# A nanobody against an archaeal thioredoxin family protein

The target is a thioredoxin family protein from Archaea: MKDIKIKVVGPQNPCKRCKATKSVVEEAVHQHFTSAQQEHITITHVDVSAPETIEAYGLLDTPAVVINDTIVSEGEIPKTDYIKRKLLEFHE

The starting nanobody, numbered sequentially along its chain: QVQLVETGGGLVQPGGSLRLSCTASGFTVSDYDMTWYRQAPGKQRELVAVIYSENGITNYTDSVRGRFTISRDNTKNMVYLQMNSLKPEDTAVYYCNVYGEDSWGQGTQVTVSS

Predicted structure:
Amino acid sequence: MKDIKIKVVGPQNPCKRCKATKSVVEEAVHQHFTSAQQEHITITHVDVSAPETIEAYGLLDTPAVVINDTIVSEGEIPKTDYIKRKLLEFHE
Amino acid sequence: QVQLVETGGGLVQPGGSLRLSCTASGFTVSDYDMTWYRQAPGKQRELVAVIYSENGITNYTDSVRGRFTISRDNTKNMVYLQMNSLKPEDTAVYYCNVYGEDSWGQGTQVTVSS
Repeated sequence: MKDIKIKVVGPQNPCKRCKATKSVVEEAVHQHFTSAQQEHITITHVDVSAPETIEAYGLLDTPAVVINDTIVSEGEIPKTDYIKRKLLEFHE
Repeated sequence: QVQLVETGGGLVQPGGSLRLSCTASGFTVSDYDMTWYRQAPGKQRELVAVIYSENGITNYTDSVRGRFTISRDNTKNMVYLQMNSLKPEDTAVYYCNVYGEDSWGQGTQVTVSS
């Protein structure tokens, strides 16, 4: 299984919506992948104001979800089913 | 109590300019990344501009880059959006907010029409 890097992008303060988004992503991963598959999946919070984030993605509406450098959601807390579908697309 | 009040909107002809103001109370604007969003009728609210707290760097959506300037005045606890070379497609209600928040004030209407 290829490594899947999931970044939840948003400000560090306030971070409520980013924490909620990270929980949705975690739920999607736990519901739909085995423990062995999950070892290939990382989920991190990334500061939207960091220079490298600005350089890589430009202006993002937060919270944003980035999977292997592809922006799959921005400006909303996504639904679990949507994140699951996107992860399966990257898995295969 | 945290409040953000947008003012400065109005009716302007294409090519004109407006300066929007955002008055903040209950918090210090320089401690947060501050934004302007806009929402045109029948469209989703879109992020227009950001000024980052830590380094003061600004960024803009492509459709306004070079025409709009976000700034802040920390002594007055205010955020501004200078809008130049206005186009009919800039017509919208404009909102300021703290980056990452989803609570919105009333906004200020900008109408660009001949």

Every structure and outcome here reflects how a prediction model sees the interface, and none comes from the bench.

## CDR3 and CDR2

We begin with G100L in the binder's CDR3, and the modelled interaction gets much weaker. In the starting design, our reference, the glycine backbone hydrogen-bonds to target R17. With leucine, the model cannot settle on a binding pose, so a greasy side chain may be unwelcome here.

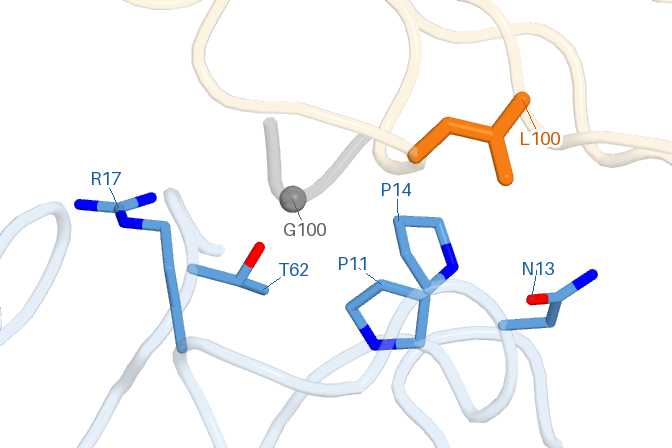
G100L laid onto the reference pose near target P14, R17 and T62, with the old residue gray, the new one orange and target residues blue. Dashes in these pictures mark polar contacts in a single prediction; the text goes by what most predictions agree on, which may be fewer bonds.

Trial 2, Y52H in CDR2, performs about the same in silico. Tyrosine rests against target S49 and I54, while histidine keeps only S49. A smaller ring seems adequate, but the reference stays as it is.

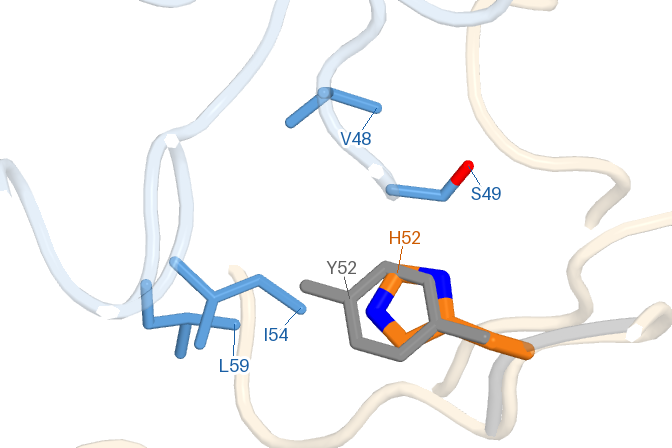
Y52H with target V48, S49, I54 and L59.

Next comes N59F, also in CDR2, which is expected to hurt badly. The binder's asparagine lies against target L59. Phenylalanine might seem a natural partner for a leucine, yet it yields no reliable pose, perhaps because the ring lacks room.

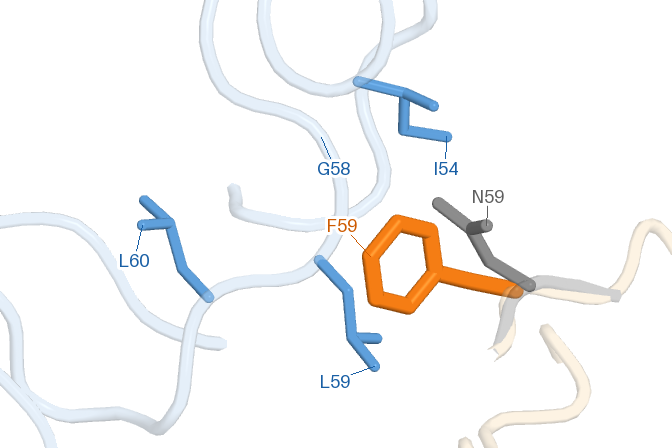
N59F laid onto the reference pose, with target I54, G58, L59 and L60.

Trial 4 reverses a CDR2 charge with E54K, and is predicted to strengthen binding. The glutamate has no stable partner, whereas lysine forms a salt bridge with D47, on a target strand. Opposite charges attracting is the likely explanation. We carry E54K forward in the reference.

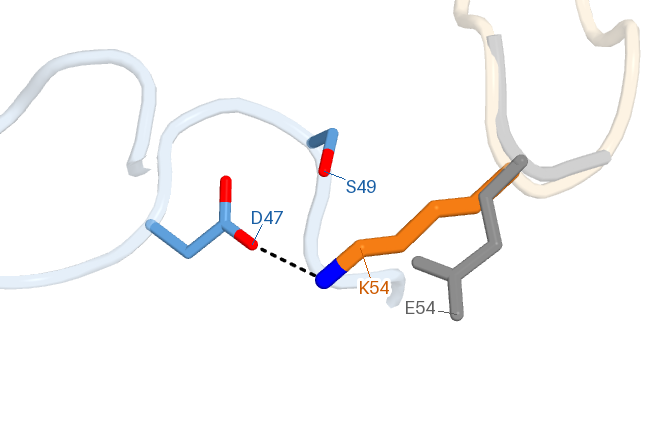
E54K with target D47 and S49.

## CDR3 and CDR1 around the target's P11 and P14

Back in CDR3, V98T outperforms the reference in silico. Valine sits against target P14, while the similarly shaped but more polar threonine makes no lasting contact. Binder Y32 and E101 also leave P14, and binder D102 loses its salt bridge to target R17. These losses do not explain the gain. The reference now includes V98T.

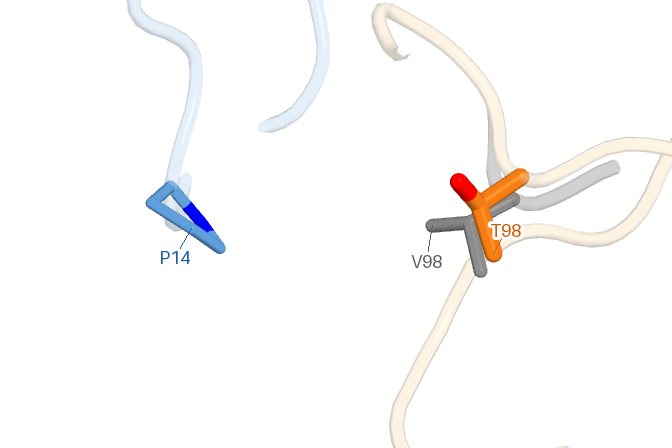
V98T with target P14.

Trial 6 takes us to CDR1, where D33W is far inferior by the score. Aspartate only grazes target P11 and V48, which might suggest a gap to fill. With tryptophan, however, the model cannot place the binder with confidence.

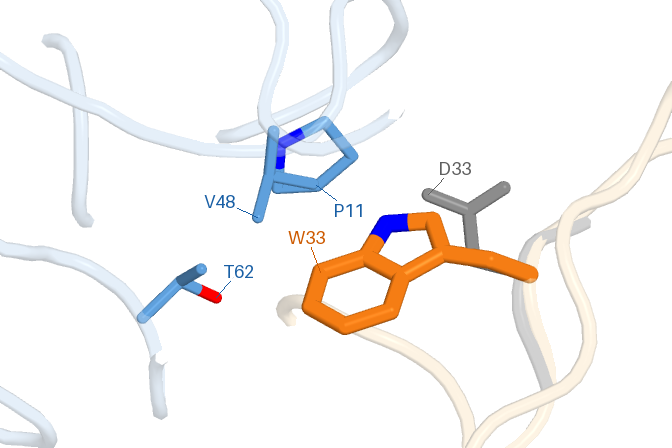
D33W laid onto the reference pose, with target P11, V48 and T62.

With G100I in CDR3, the modelled interaction gets weaker. The backbone hydrogen bond to target R17 disappears, isoleucine finds no steady partner, and neighboring binder Y99 comes off target V48. Like leucine, it brings hydrocarbon bulk that this spot apparently cannot use.

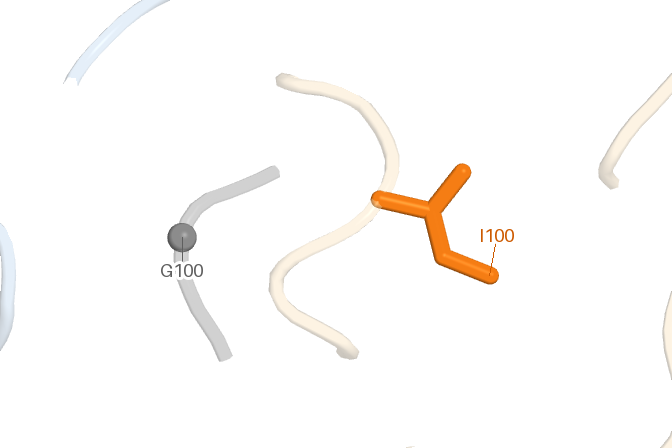
G100I, with the old binder laid onto the new pose and no target residue close enough to draw.

In trial 8, D33F underperforms by a wide margin in silico. The light touch of aspartate on target P11 and V48 again gives way to an uncertain pose. Both aromatic replacements may be too bulky, or the aspartate's charge may matter; these trials cannot separate the two.

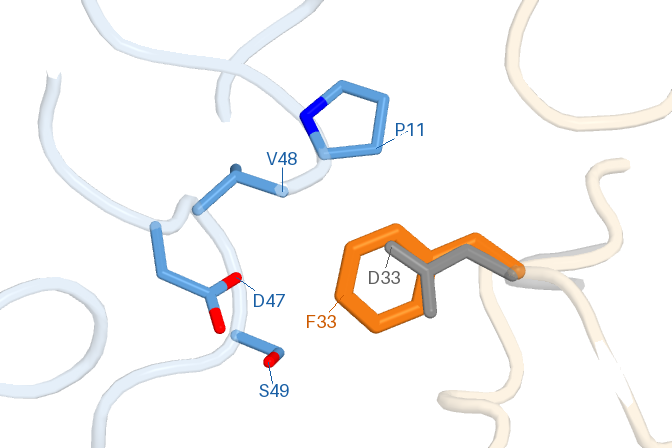
D33F laid onto the reference pose, with target P11, D47, V48 and S49.

Y99R, in CDR3, is predicted to weaken binding greatly. Tyrosine nestles against target V48 and T62 and hydrogen-bonds to the backbone of target L60. Arginine keeps that bond and V48, but trades T62 for P11. Elsewhere, binder D33 gains a hydrogen bond to target S49, while binder Y52 loses target V48. With so much preserved, I infer that a neutral ring suits this partly hydrophobic site better than a flexible, charged chain.

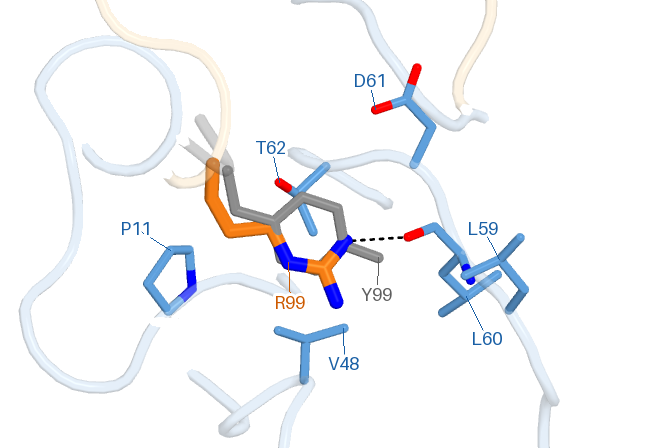
Y99R with target P11, V48, L59, L60, D61 and T62.

## The L59 patch and the target's charged residues

Trial 10 is V50L in CDR2, and it is expected to hurt severely. Valine presses against target L59. Leucine adds just one carbon and moves the branch point, yet no dependable pose emerges, which suggests a tight fit.

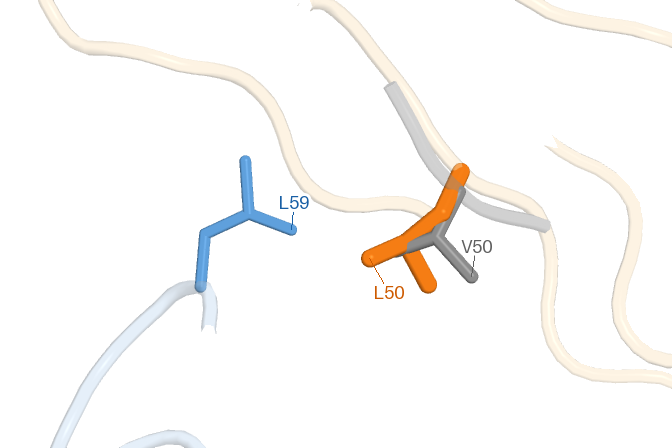
V50L with target L59.

K54S, further along CDR2, is inferior by the score. In the current reference, lysine only brushes target Q12, D47 and S49, so its salt bridge is not a constant feature. Serine makes a hydrogen bond to target S49, but a positive charge near D47 seems to be worth more.

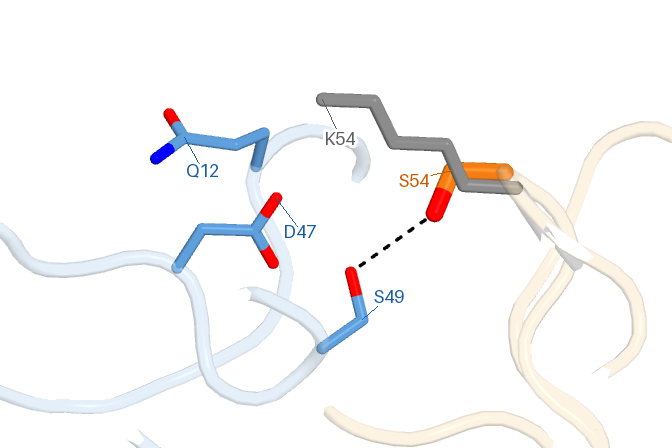
K54S with target Q12, D47 and S49.

Trial 12 is G100E in CDR3, and the modelled interaction gets stronger. In place of glycine's backbone bond to target R17, glutamate lies against target C15 and hydrogen-bonds to the backbone of target K16. Binder E101 gains a salt bridge with R17, though it also comes close to the like-charged target D61.

So this position can take a sizeable side chain. K16 and R17 are positively charged helix residues, and a carboxylate can probably engage them in a way that leucine and isoleucine cannot. G100E joins the reference.

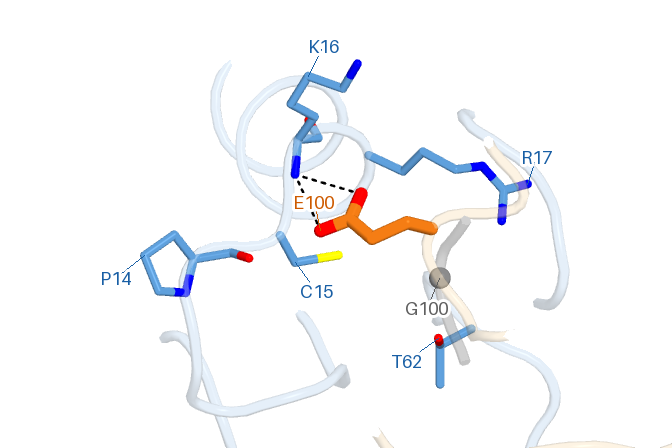
G100E with target P14, C15, K16, R17 and T62.

In CDR2, V50I falls far short of the reference in silico. Isoleucine still touches target L59, but CDR3 loses three links: Y99's backbone bond to target R17, E100's bond to target K16, and E101's salt bridge to R17. The extra carbon may shift the whole binder, which would fit the result with leucine.

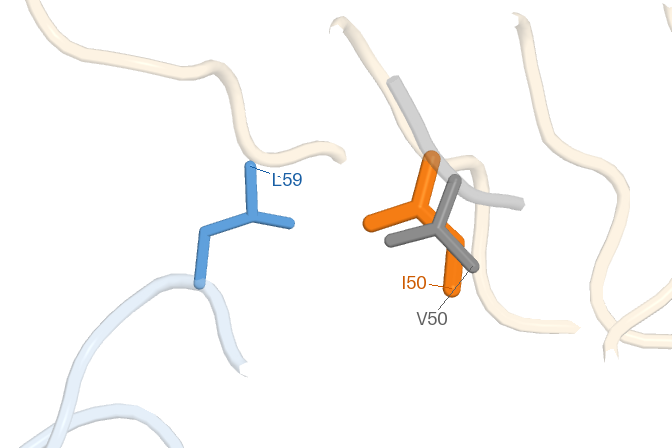
V50I with target L59.

Trial 14, E101G in CDR3, leaves predicted binding essentially unchanged. Glycine gives up both the packing and the salt bridge with target R17, but it also removes the negative charge near target D61. Meanwhile, binder E100 gains a hydrogen bond to the R17 backbone. These effects may cancel, and the reference keeps E101.

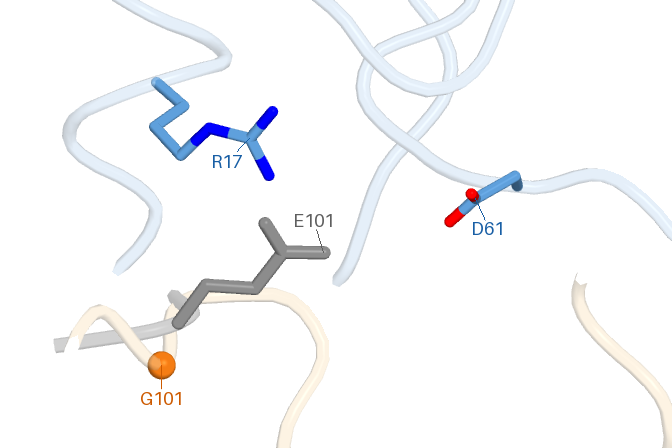
E101G with target R17 and D61.

## CDR2 beside the target's S49

With N55L, the modelled interaction becomes far weaker. Asparagine hydrogen-bonds to the backbone of target S49, something leucine's side chain cannot do, and leucine holds no stable contact. Binder Y52 also slips off target V48, while binder Y99 and E100 lose their bonds to target R17 and K16. This one hydrogen bond may help position the wider interface.

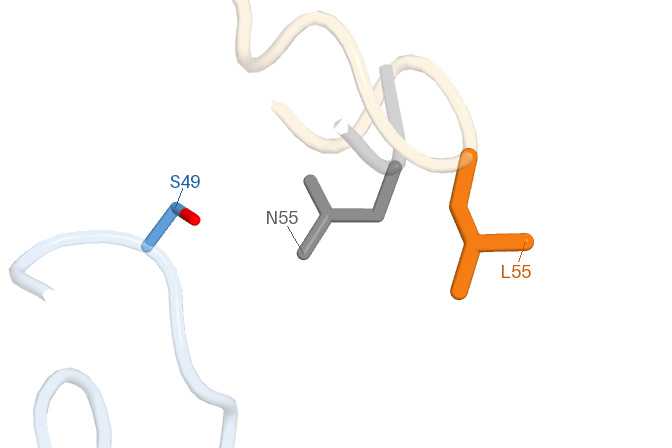
N55L with target S49.

N55Q, in trial 16, is expected to hurt a great deal. Glutamine offers the same amide one carbon further out, but loses the hydrogen bond and merely skims target S49 and P51. Reach evidently matters as well as polarity.

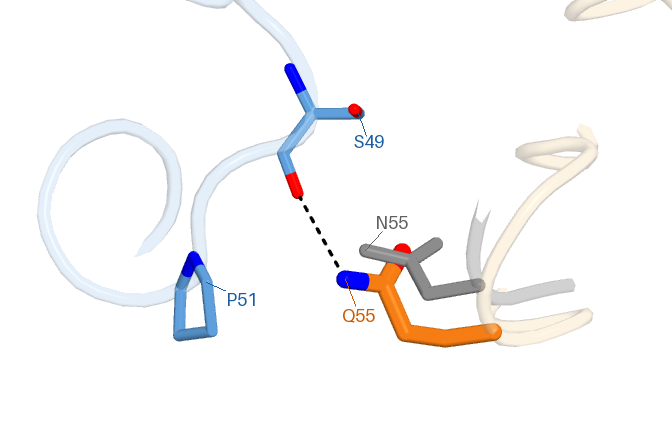
N55Q with target S49 and P51.

Trial 17, Y52N, is greatly inferior by the score. Tyrosine here covers target V48, S49 and I54, and with asparagine the model finds no convincing pose. Since histidine was tolerated in an earlier reference, a flat ring is probably what this surface needs.

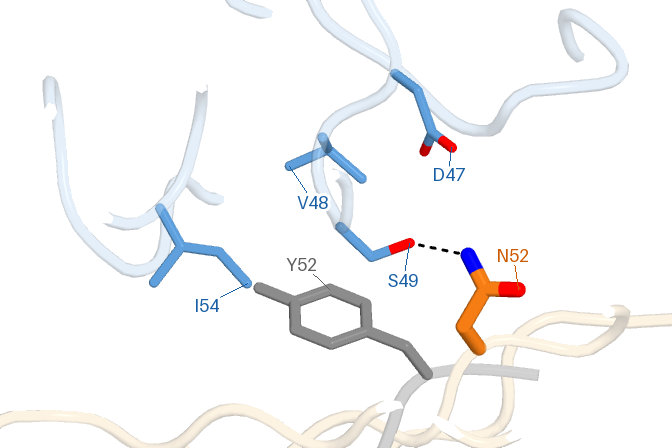
Y52N with target D47, V48, S49 and I54.

## The interface as a whole

The best design combines E54K, V98T and G100E. It far outperforms the start in silico, and its predicted interface is moderately confident.

Its sequence is: QVQLVETGGGLVQPGGSLRLSCTASGFTVSDYDMTWYRQAPGKQRELVAVIYSKNGITNYTDSVRGRFTISRDNTKNMVYLQMNSLKPEDTAVYYCNTYEEDSWGQGTQVTVSS

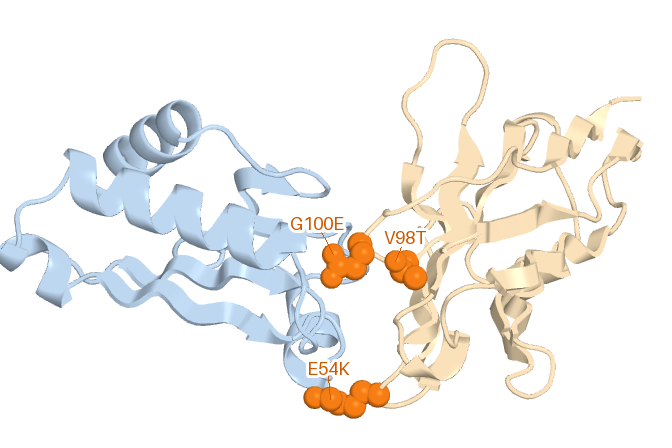
The whole final complex, with the target pale blue, the binder pale orange and the side chains that differ from the start as orange spheres.

So what does this target want? In the middle of the site, the predictions favor a close fit. Target L59 is met by binder V50, N59 and framework L47, while framework Y37 hydrogen-bonds to target D61, though neither framework residue was varied. Binder Y99 lies against target P11 and T62 and bonds to the L60 backbone. In CDR2, they favor a ring at 52 over target V48 and S49, and asparagine at 55 for the S49 backbone.

Around that core, they favor complementary charges: lysine at binder 54 for target D47, and glutamate at binder 100 by target K16 and R17. Binder D102 and E101 form salt bridges with K16 and R17 respectively, although E101 appears dispensable. Threonine is preferred over valine at binder 98, for reasons the contacts leave open.

The predictions argue against large aromatics at binder 33 and 59, enlarging V50, and hydrophobic chains at 55 or 100. They also disfavor lengthening N55, or giving up the rings at 52 and 99 for asparagine and arginine.